The nanobody in this study covered a largely helical surface of a Streptomyces monooxygenase, together with the edge of the neighboring strands. Much of that surface was nonpolar, with charged side chains around its rim.

Target sequence: MIVMVNTFTLRPDTTAEQFEALFDKVSDLALDHPGYIDHTFVRDQGDPTRYFNVARWENGEEYQNFMKMDAHTAFFPEVIAITEVRPALYEVELEFDESAA

Starting nanobody: EVQLVESGGGQVETGGSLRLSCQASGSIDDIIVSAWFRQRPGKEREFVATILTKKPRTTYGSSVKGRFTISRDNAKSTVYLQMNSLKPEDTAVYYCYALEFVNQSWGQGTQVTVSS

Here is the predicted structure of the unmutated complex.
């Protein structure tokens, strides 16, 4: 399992509504993709121009397949035009669960 | 990782043209989107143009649409920005940008100065 954290910072003339609507369309592509587990899309309470998307994927290969998918890449020009994007990949070191205690 | 090197900046009179180049090296197969941004004096960095690596779909900022053209030469791993009908407000440092699977890369920038 891998965790993908994408940071988005809105460009000055972009509204939250504009970006959230775009992100909703893009994230719909992931829901049925092989290797997708889940995601949590959040907005920074201290800086309302900043968002994070924390996504879990079964492995890096399936995530790369999703990133290369034509329907997904068709959104990238609009995404980078309205936000600064910083992708980051993480390996899971520890996962805490009360049932594992 | 990917390294990006811009070239082709310089000084030109209003109404003139320049062509910027951005040569990519390293893990260039990881690049999904290439783009140009610019930073005008005293302003934040702003979007200029994008091109998808796999399909040559392009997008332009409203202030440059119709005057600037982004293109790519895959054999040379180079992205171009053709800038026509230049105006003084186009004066900026122009940055090449690449979005990758798990990273992003910026060039060091090239200065474009448009005199009246």
């Amino acid at each position: 399992m891998i965790v993908m954290v994408n940071t988005f910072t809105l460009r000055p003339d972009t509204t939250a509504e504009q970006f959230e609507a775009l992100f909703d369309k893009v994230s719909d592509l992931a829901l049925d993709h092989p290797g997708y587990i889940d995601h949590t899309f959040v907005r920074d309470q201290g800086d309302p121009t900043r968002y994070f998307n924390v996504a879990r994927w079964e492995n890096g290969e399936e995530y790369q397949n999703f990133m290369k998918m034509d329907a997904h890449t068709a959104f990238f020009p609009e995404v980078i035009a309205i936000t600064e994007v910083r992708p980051a990949l993480y390996e899971v070191e520890l996962e805490f669960d009360e049932s594992a205690a | 990782e990917v390294q990006l090197v811009e070239s082709g900046g310089g000084q030109v009179e209003t109404g003139g043209s320049l062509r910027l180049s951005c040569q990519a090296s390293g893990s260039i197969d990881d690049i999904i989107v290439s783009a140009w941004f610019r930073q005008r004096p005293g302003k934040e960095r702003e979007f200029v143009a994008t091109i998808l690596t796999k399909k040559p779909r392009t997008t332009y900022g409203s202030s440059v649409k119709g005057r600037f053209t982004i293109s790519r030469d895959n054999a040379k791993s180079t992205v171009y920005l053709q800038m026509n009908s230049l105006k003084p407000e186009d004066t900026a440092v122009y940055y090449c940008y690449a979005l990758e699977f798990v990273n992003q890369s910026w060039g060091q920038g090239t200065q474009v100065t448009v005199s009246s």

Residues are numbered sequentially along each chain, with no antibody numbering scheme. All structures and effects on binding described here were computed, and none was measured.

In the starting model, the nanobody's CDR1 loop lay against the target's helical residues Met67, Thr73, Phe76 and Ile80. CDR2 met target Pro77 and formed salt bridges to Asp70, while CDR3 stretched from target Met67 and Lys68 to the strand residues Met4, Val85, Pro87 and Leu89. Each candidate was made from the current lead, initially this starting design, and compared with it.

## Candidate 1: Phe101Tyr and Asn103Tyr

With Phe101Tyr and Asn103Tyr in CDR3, predicted binding was essentially unchanged, and neither change was kept. Phe101 had rested against the target's Met67 and Lys68, whereas tyrosine lay against Tyr63, Gln64 and Met67. Binder position 103 only grazed target Pro87 with either side chain, so the added ring found little to hold.

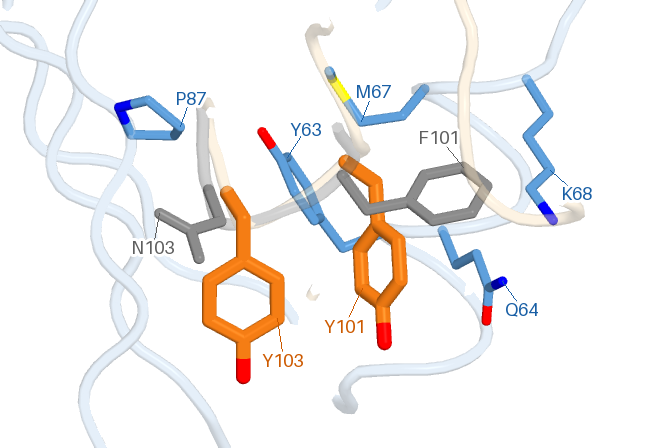
Phe101Tyr and Asn103Tyr near target Tyr63, Gln64, Met67, Lys68 and Pro87, with old side chains gray, new ones orange and target residues blue. Dashes in these pictures mark polar contacts in a single prediction; a bond that most other predictions lack is treated as absent in the text.

## Candidate 2: Tyr97Ile

The CDR3 change Tyr97Ile was disfavored by the calculation and dropped. Tyrosine had leaned on the target's Ile80, but the variant could not be placed reliably. A shorter, branched side chain may be unable to replace the reach and flat face of the ring.

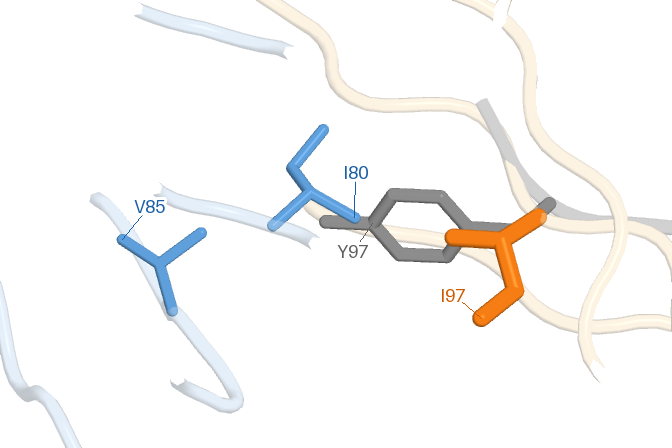
Tyr97Ile beside target Ile80 and Val85.

## Candidate 3: Phe101Tyr

On its own, Phe101Tyr had a neutral predicted effect, leaving the current lead in place. The ring kept its contacts with target Met67 and Lys68 and added Gln64. Its hydroxyl formed no hydrogen bond to the target, which may explain why the two aromatics were interchangeable.

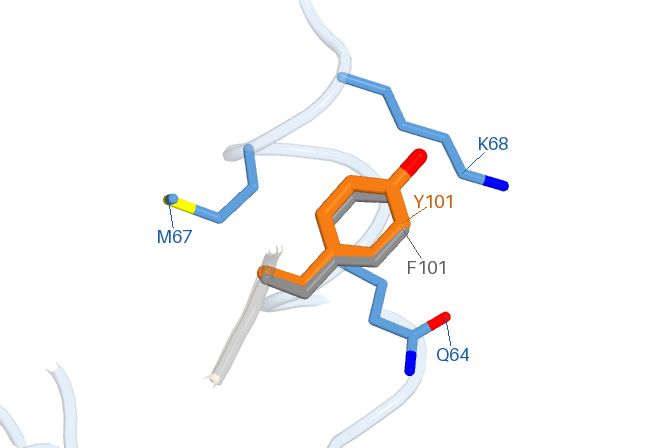
Phe101Tyr beside target Gln64, Met67 and Lys68.

## Candidate 4: Ile32Glu and Ala35Leu

Combining Ile32Glu and Ala35Leu in CDR1 greatly reduced predicted binding, and both were discarded. Ile32 had nestled against the target's Met67, Thr73 and Phe76, while Ala35 just brushed Ile80. The variant's position on the target was uncertain. Burying a charge in a nonpolar patch is costly, and leucine might have crowded its neighbors, but the two effects could not be separated.

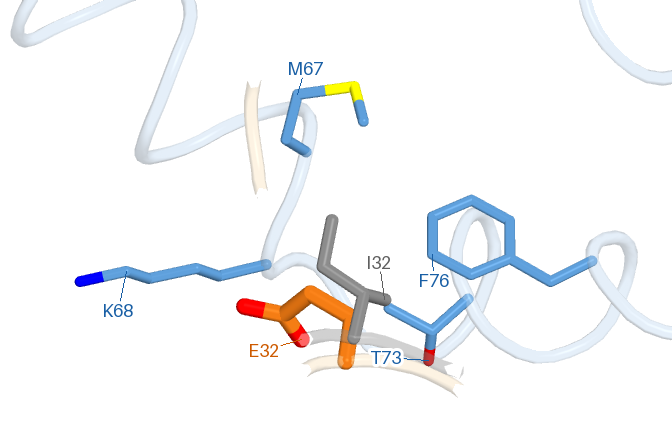
Ile32Glu among target Met67, Lys68, Thr73 and Phe76.

## Candidate 5: Ile32Val and Leu99Gly

The candidate carrying Ile32Val in CDR1 and Leu99Gly in CDR3 was expected to be a weaker binder and was set aside. No dependable binding geometry emerged. Both changes removed nonpolar bulk, one facing target Met67, Thr73 and Phe76 and the other facing Pro87, and glycine could also have loosened the loop. Either or both may have been responsible.

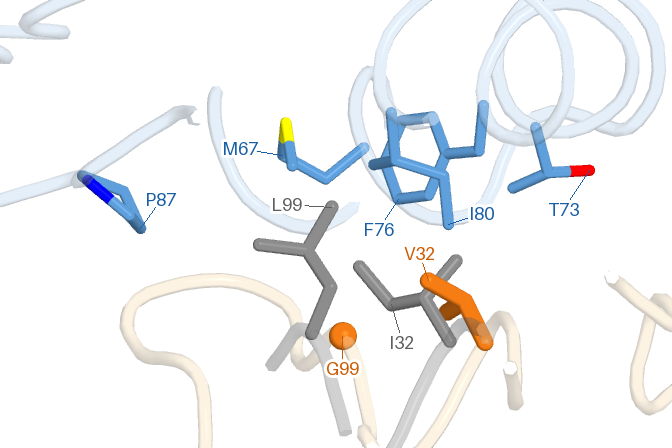
Ile32Val and Leu99Gly with target Met67, Thr73, Phe76, Ile80 and Pro87.

## Candidate 6: Phe101Pro

Phe101Pro improved predicted binding, and this candidate became the current lead. Proline retained the contacts with target Met67 and Lys68, added Gln64, and made a backbone hydrogen bond to Tyr63. Nearby, binder Asp30 gained a salt bridge to target Lys68 and binder Val102 reached target Tyr63, although binder Lys54 lost its bridge to Asp70. The compact, rigid ring may have set CDR3 in a shape that let its neighbors fit.

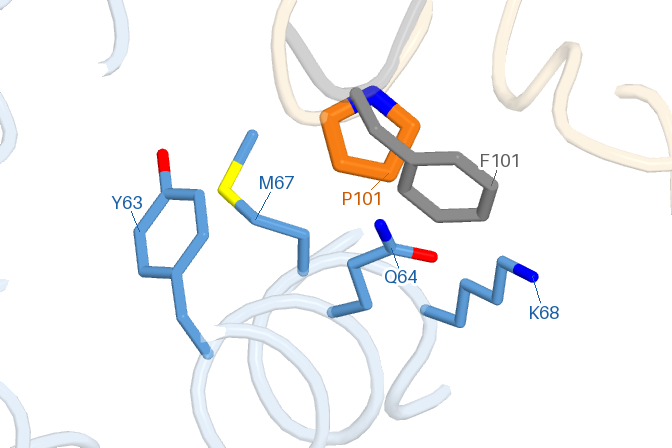
Phe101Pro beside target Tyr63, Gln64, Met67 and Lys68.

## Candidate 7: Arg57Gln

The calculation favored Arg57Gln in CDR2, and it was carried forward. Both side chains hydrogen-bonded to the backbone of target Ala74, and binder Lys55 now also lay against target Asp70. Glutamine perhaps offered the same bond without bringing a long, charged side chain to the helix.

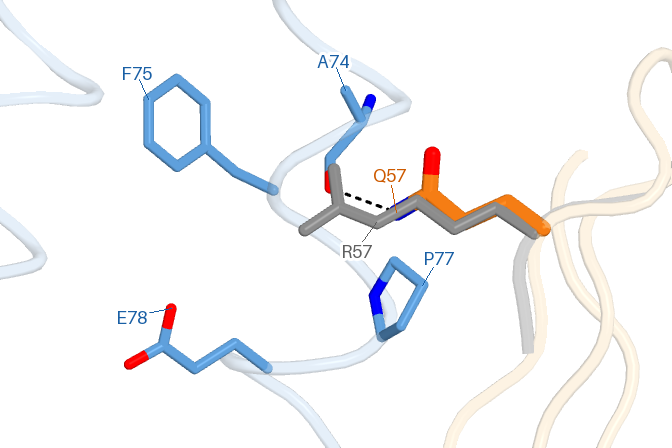
Arg57Gln near target Ala74, Phe75, Pro77 and Glu78.

## Candidate 8: Val33Ala

For Val33Ala in CDR1, the predicted effect was positive, so the change joined the current lead. Valine had pressed against target Phe76 and Ile80, whereas alanine only skimmed Ile80, and binder Thr50 lost its contact with that residue too. These losses did not explain the gain, though relief of local strain was one possibility.

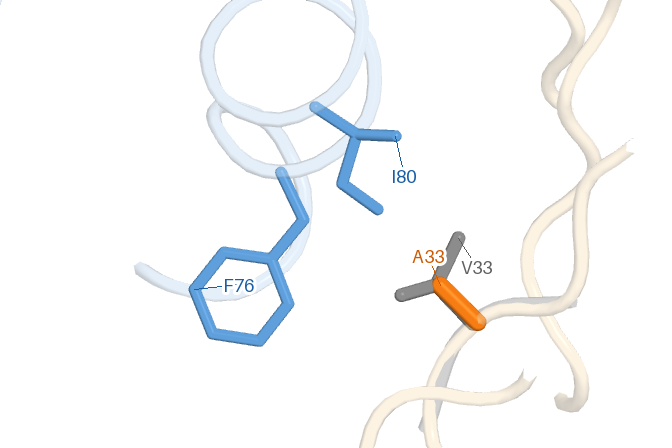
Val33Ala facing target Phe76 and Ile80.

## Candidate 9: Ala33Leu

Ala33Leu left predicted binding about where it was, and alanine stayed. Leucine reached target Phe76, Pro77 and Ile80. Binder Ile32 regained contact with target Met67 and Thr73, while binder Leu99 traded target Ile80 for Phe76. More contact thus brought no advantage. Since leucine was tolerated, valine's drawback may have been its branching next to the backbone rather than its size.

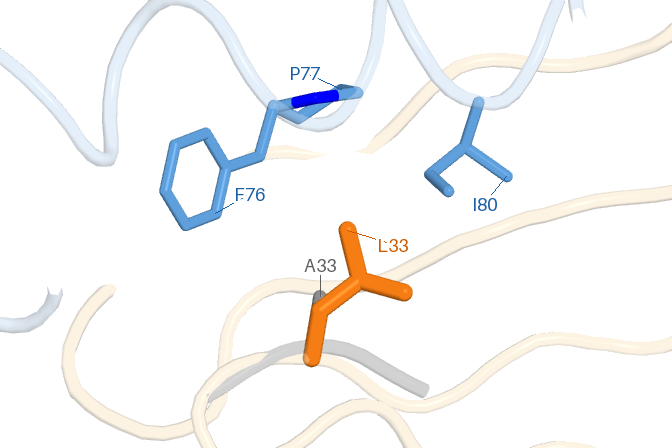
Ala33Leu facing target Phe76, Pro77 and Ile80.

## Candidate 10: Pro101Glu

Predicted binding fell with Pro101Glu in CDR3, so proline was retained. Glutamate touched the same target residues, Gln64, Met67 and Lys68, adding a hydrogen bond to Gln64 and a salt bridge to Lys68. However, binder Asp30 lost its own bridge to that lysine. The change seemingly exchanged one ion pair for another while giving up proline's rigidity, and extra nonpolar contacts from binder Ile32 and Leu99 did not compensate.

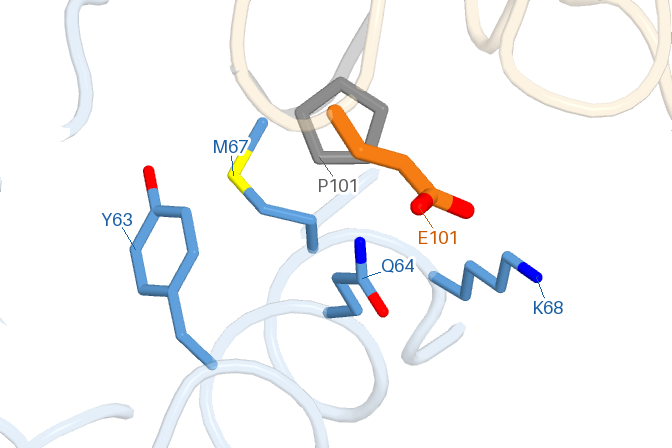
Pro101Glu beside target Tyr63, Gln64, Met67 and Lys68.

## Candidate 11: Ser34Met

Ser34Met in CDR1 made no appreciable difference to predicted binding and was not adopted. Neither serine nor methionine touched the target consistently, so the added nonpolar bulk apparently had no partner.

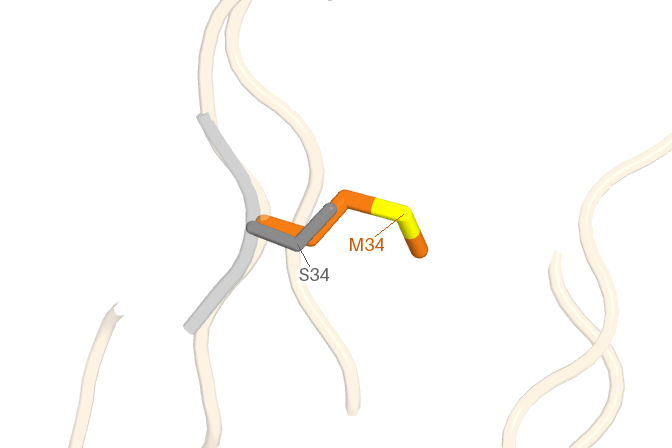
Ser34Met, with no target residue close enough to be drawn.

## Candidate 12: Pro101Phe and Asn103Val

The CDR3 pair Pro101Phe and Asn103Val was strongly disfavored by the calculation and rejected. Direct contacts hardly moved, with position 101 still against target Gln64, Met67 and Lys68, and position 103 at the fringe of Pro87. The losses fell on neighbors: binder Asp30 parted from target Lys68, and binder Val102 from target Met4 and Tyr63. This fitted a loop-shaping role for proline, though valine may have contributed to the drop.

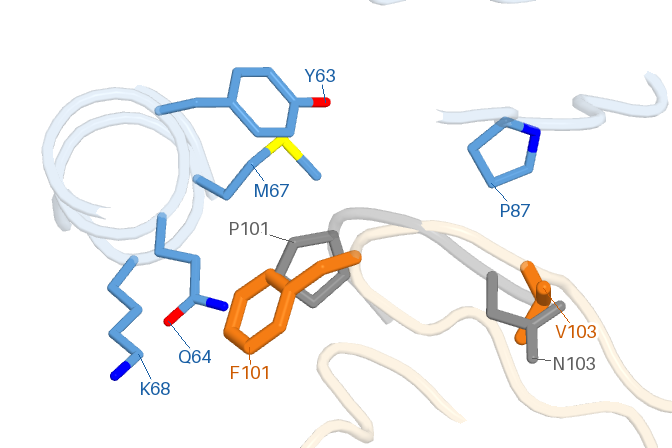
Pro101Phe and Asn103Val with target Tyr63, Gln64, Met67, Lys68 and Pro87.

## Candidate 13: Ile32Leu and Tyr97Phe

With Ile32Leu in CDR1 and Tyr97Phe in CDR3, the nanobody was expected to be a stronger binder, and both changes entered the current lead. Ile32 had by then been touching only target Phe76, whereas leucine spanned Met67, Lys68 and Phe76. Phe97 kept the aromatic contact with target Ile80 without a hydroxyl, and binder Leu99 gained target Phe76. A closer nonpolar fit was a plausible cause, but neither change was tested alone.

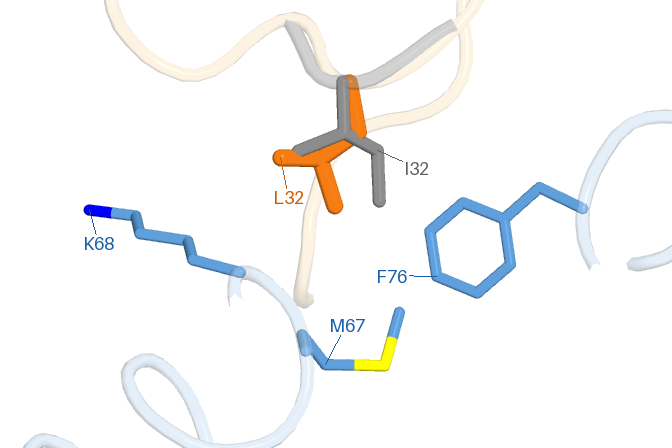
Ile32Leu against target Met67, Lys68 and Phe76.

## Candidate 14: Gln57Arg

Restoring arginine in CDR2 through Gln57Arg had a negative predicted effect, and glutamine remained. The hydrogen bond to the backbone of target Ala74 survived, as did contact with Pro77, but close packing against Ala74 disappeared. As in candidate 7, the longer, charged side chain seemed to suit this site less well.

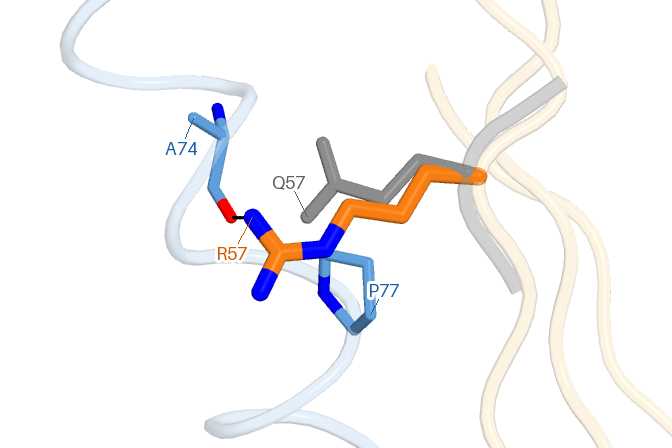
Gln57Arg beside target Ala74 and Pro77.

## Candidate 15: Ile28Thr and Gln57Ile

After Ile28Thr in CDR1 and Gln57Ile in CDR2, predicted binding was about the same, and the current lead stood. Position 28 had no lasting target contact in either form. Ile57 gave up the hydrogen bond to target Ala74 and only brushed Pro77, while binder Leu52 gained target Phe76. Unless these effects offset one another, the bond was dispensable, and glutamine's edge over arginine may have come from being smaller and uncharged.

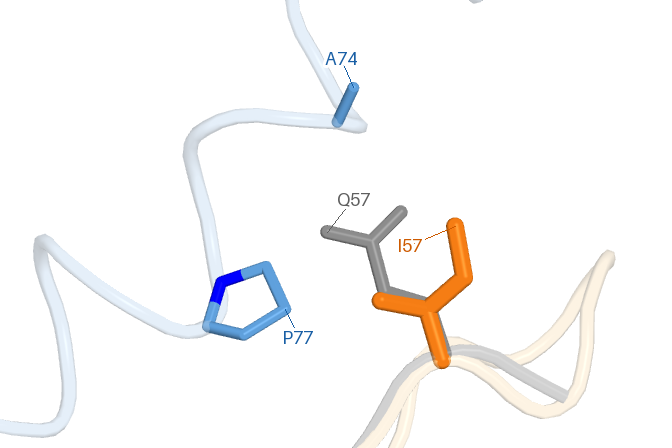
Gln57Ile beside target Ala74 and Pro77.

## Candidate 16: Leu52Asn

Leu52Asn in CDR2 reduced predicted binding and was not kept. Leucine had covered target Thr73 and Pro77, whereas asparagine made a hydrogen bond to the Thr73 backbone. Binder Lys54 gained a hydrogen bond to the target's Lys68 backbone and binder Thr59 reached target Ala81, but framework Arg45 lost its salt bridge to target Glu84. The new polar bonds apparently could not replace the nonpolar cover and the lost bridge.

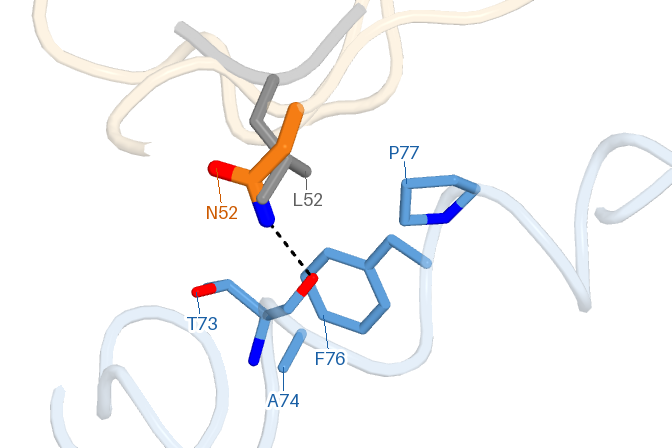
Leu52Asn near target Thr73, Ala74, Phe76 and Pro77.

## The final design

Candidate 13 was the best overall, carrying Ile32Leu, Val33Ala, Arg57Gln, Tyr97Phe and Phe101Pro. Its predicted binding was far better than that of the starting design, and its interface was modelled with confidence.

Final nanobody: EVQLVESGGGQVETGGSLRLSCQASGSIDDILASAWFRQRPGKEREFVATILTKKPQTTYGSSVKGRFTISRDNAKSTVYLQMNSLKPEDTAVYYCFALEPVNQSWGQGTQVTVSS

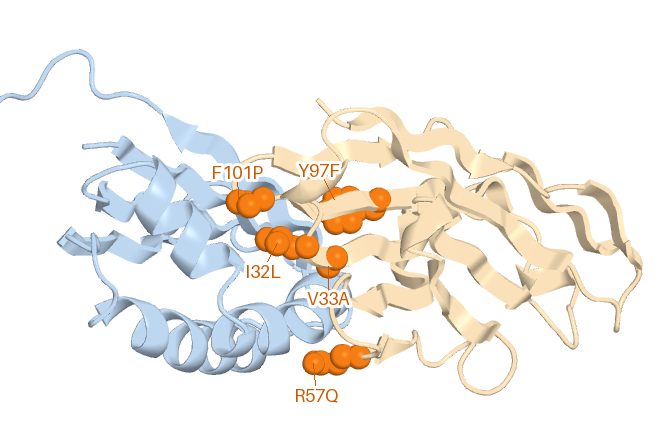
The final complex, with the target pale blue, the binder pale orange and side chains that differ from the start as orange spheres.

## What this target wants from a binder

The predictions favored nonpolar cover over the target's Met67, Phe76, Pro77 and Ile80, supplied by binder Leu32, Leu52, Phe97 and Leu99, with framework Phe37 and Phe47 also meeting Ile80. Binder Val102 extended that cover to target Met4, Tyr63 and Leu89. At the rim, binder Asp30, Lys55 and Arg45 paired with target Lys68, Asp70 and Glu84, respectively, though these binder residues were never varied.

The calculation preferred proline at binder position 101, an aromatic ring at 97, alanine or leucine at 33, and an uncharged residue such as glutamine at 57. It disfavored glutamate or aromatics in place of Pro101, isoleucine at 97, valine at 33, arginine at 57 and asparagine at 52. Paired changes also cautioned against charging position 32 while enlarging 35, or shrinking 32 and 99 together. Overall, the predictions favored a well-fitted nonpolar center and a restrained CDR3, and extra contacts or hydrogen bonds alone were no guarantee of improvement.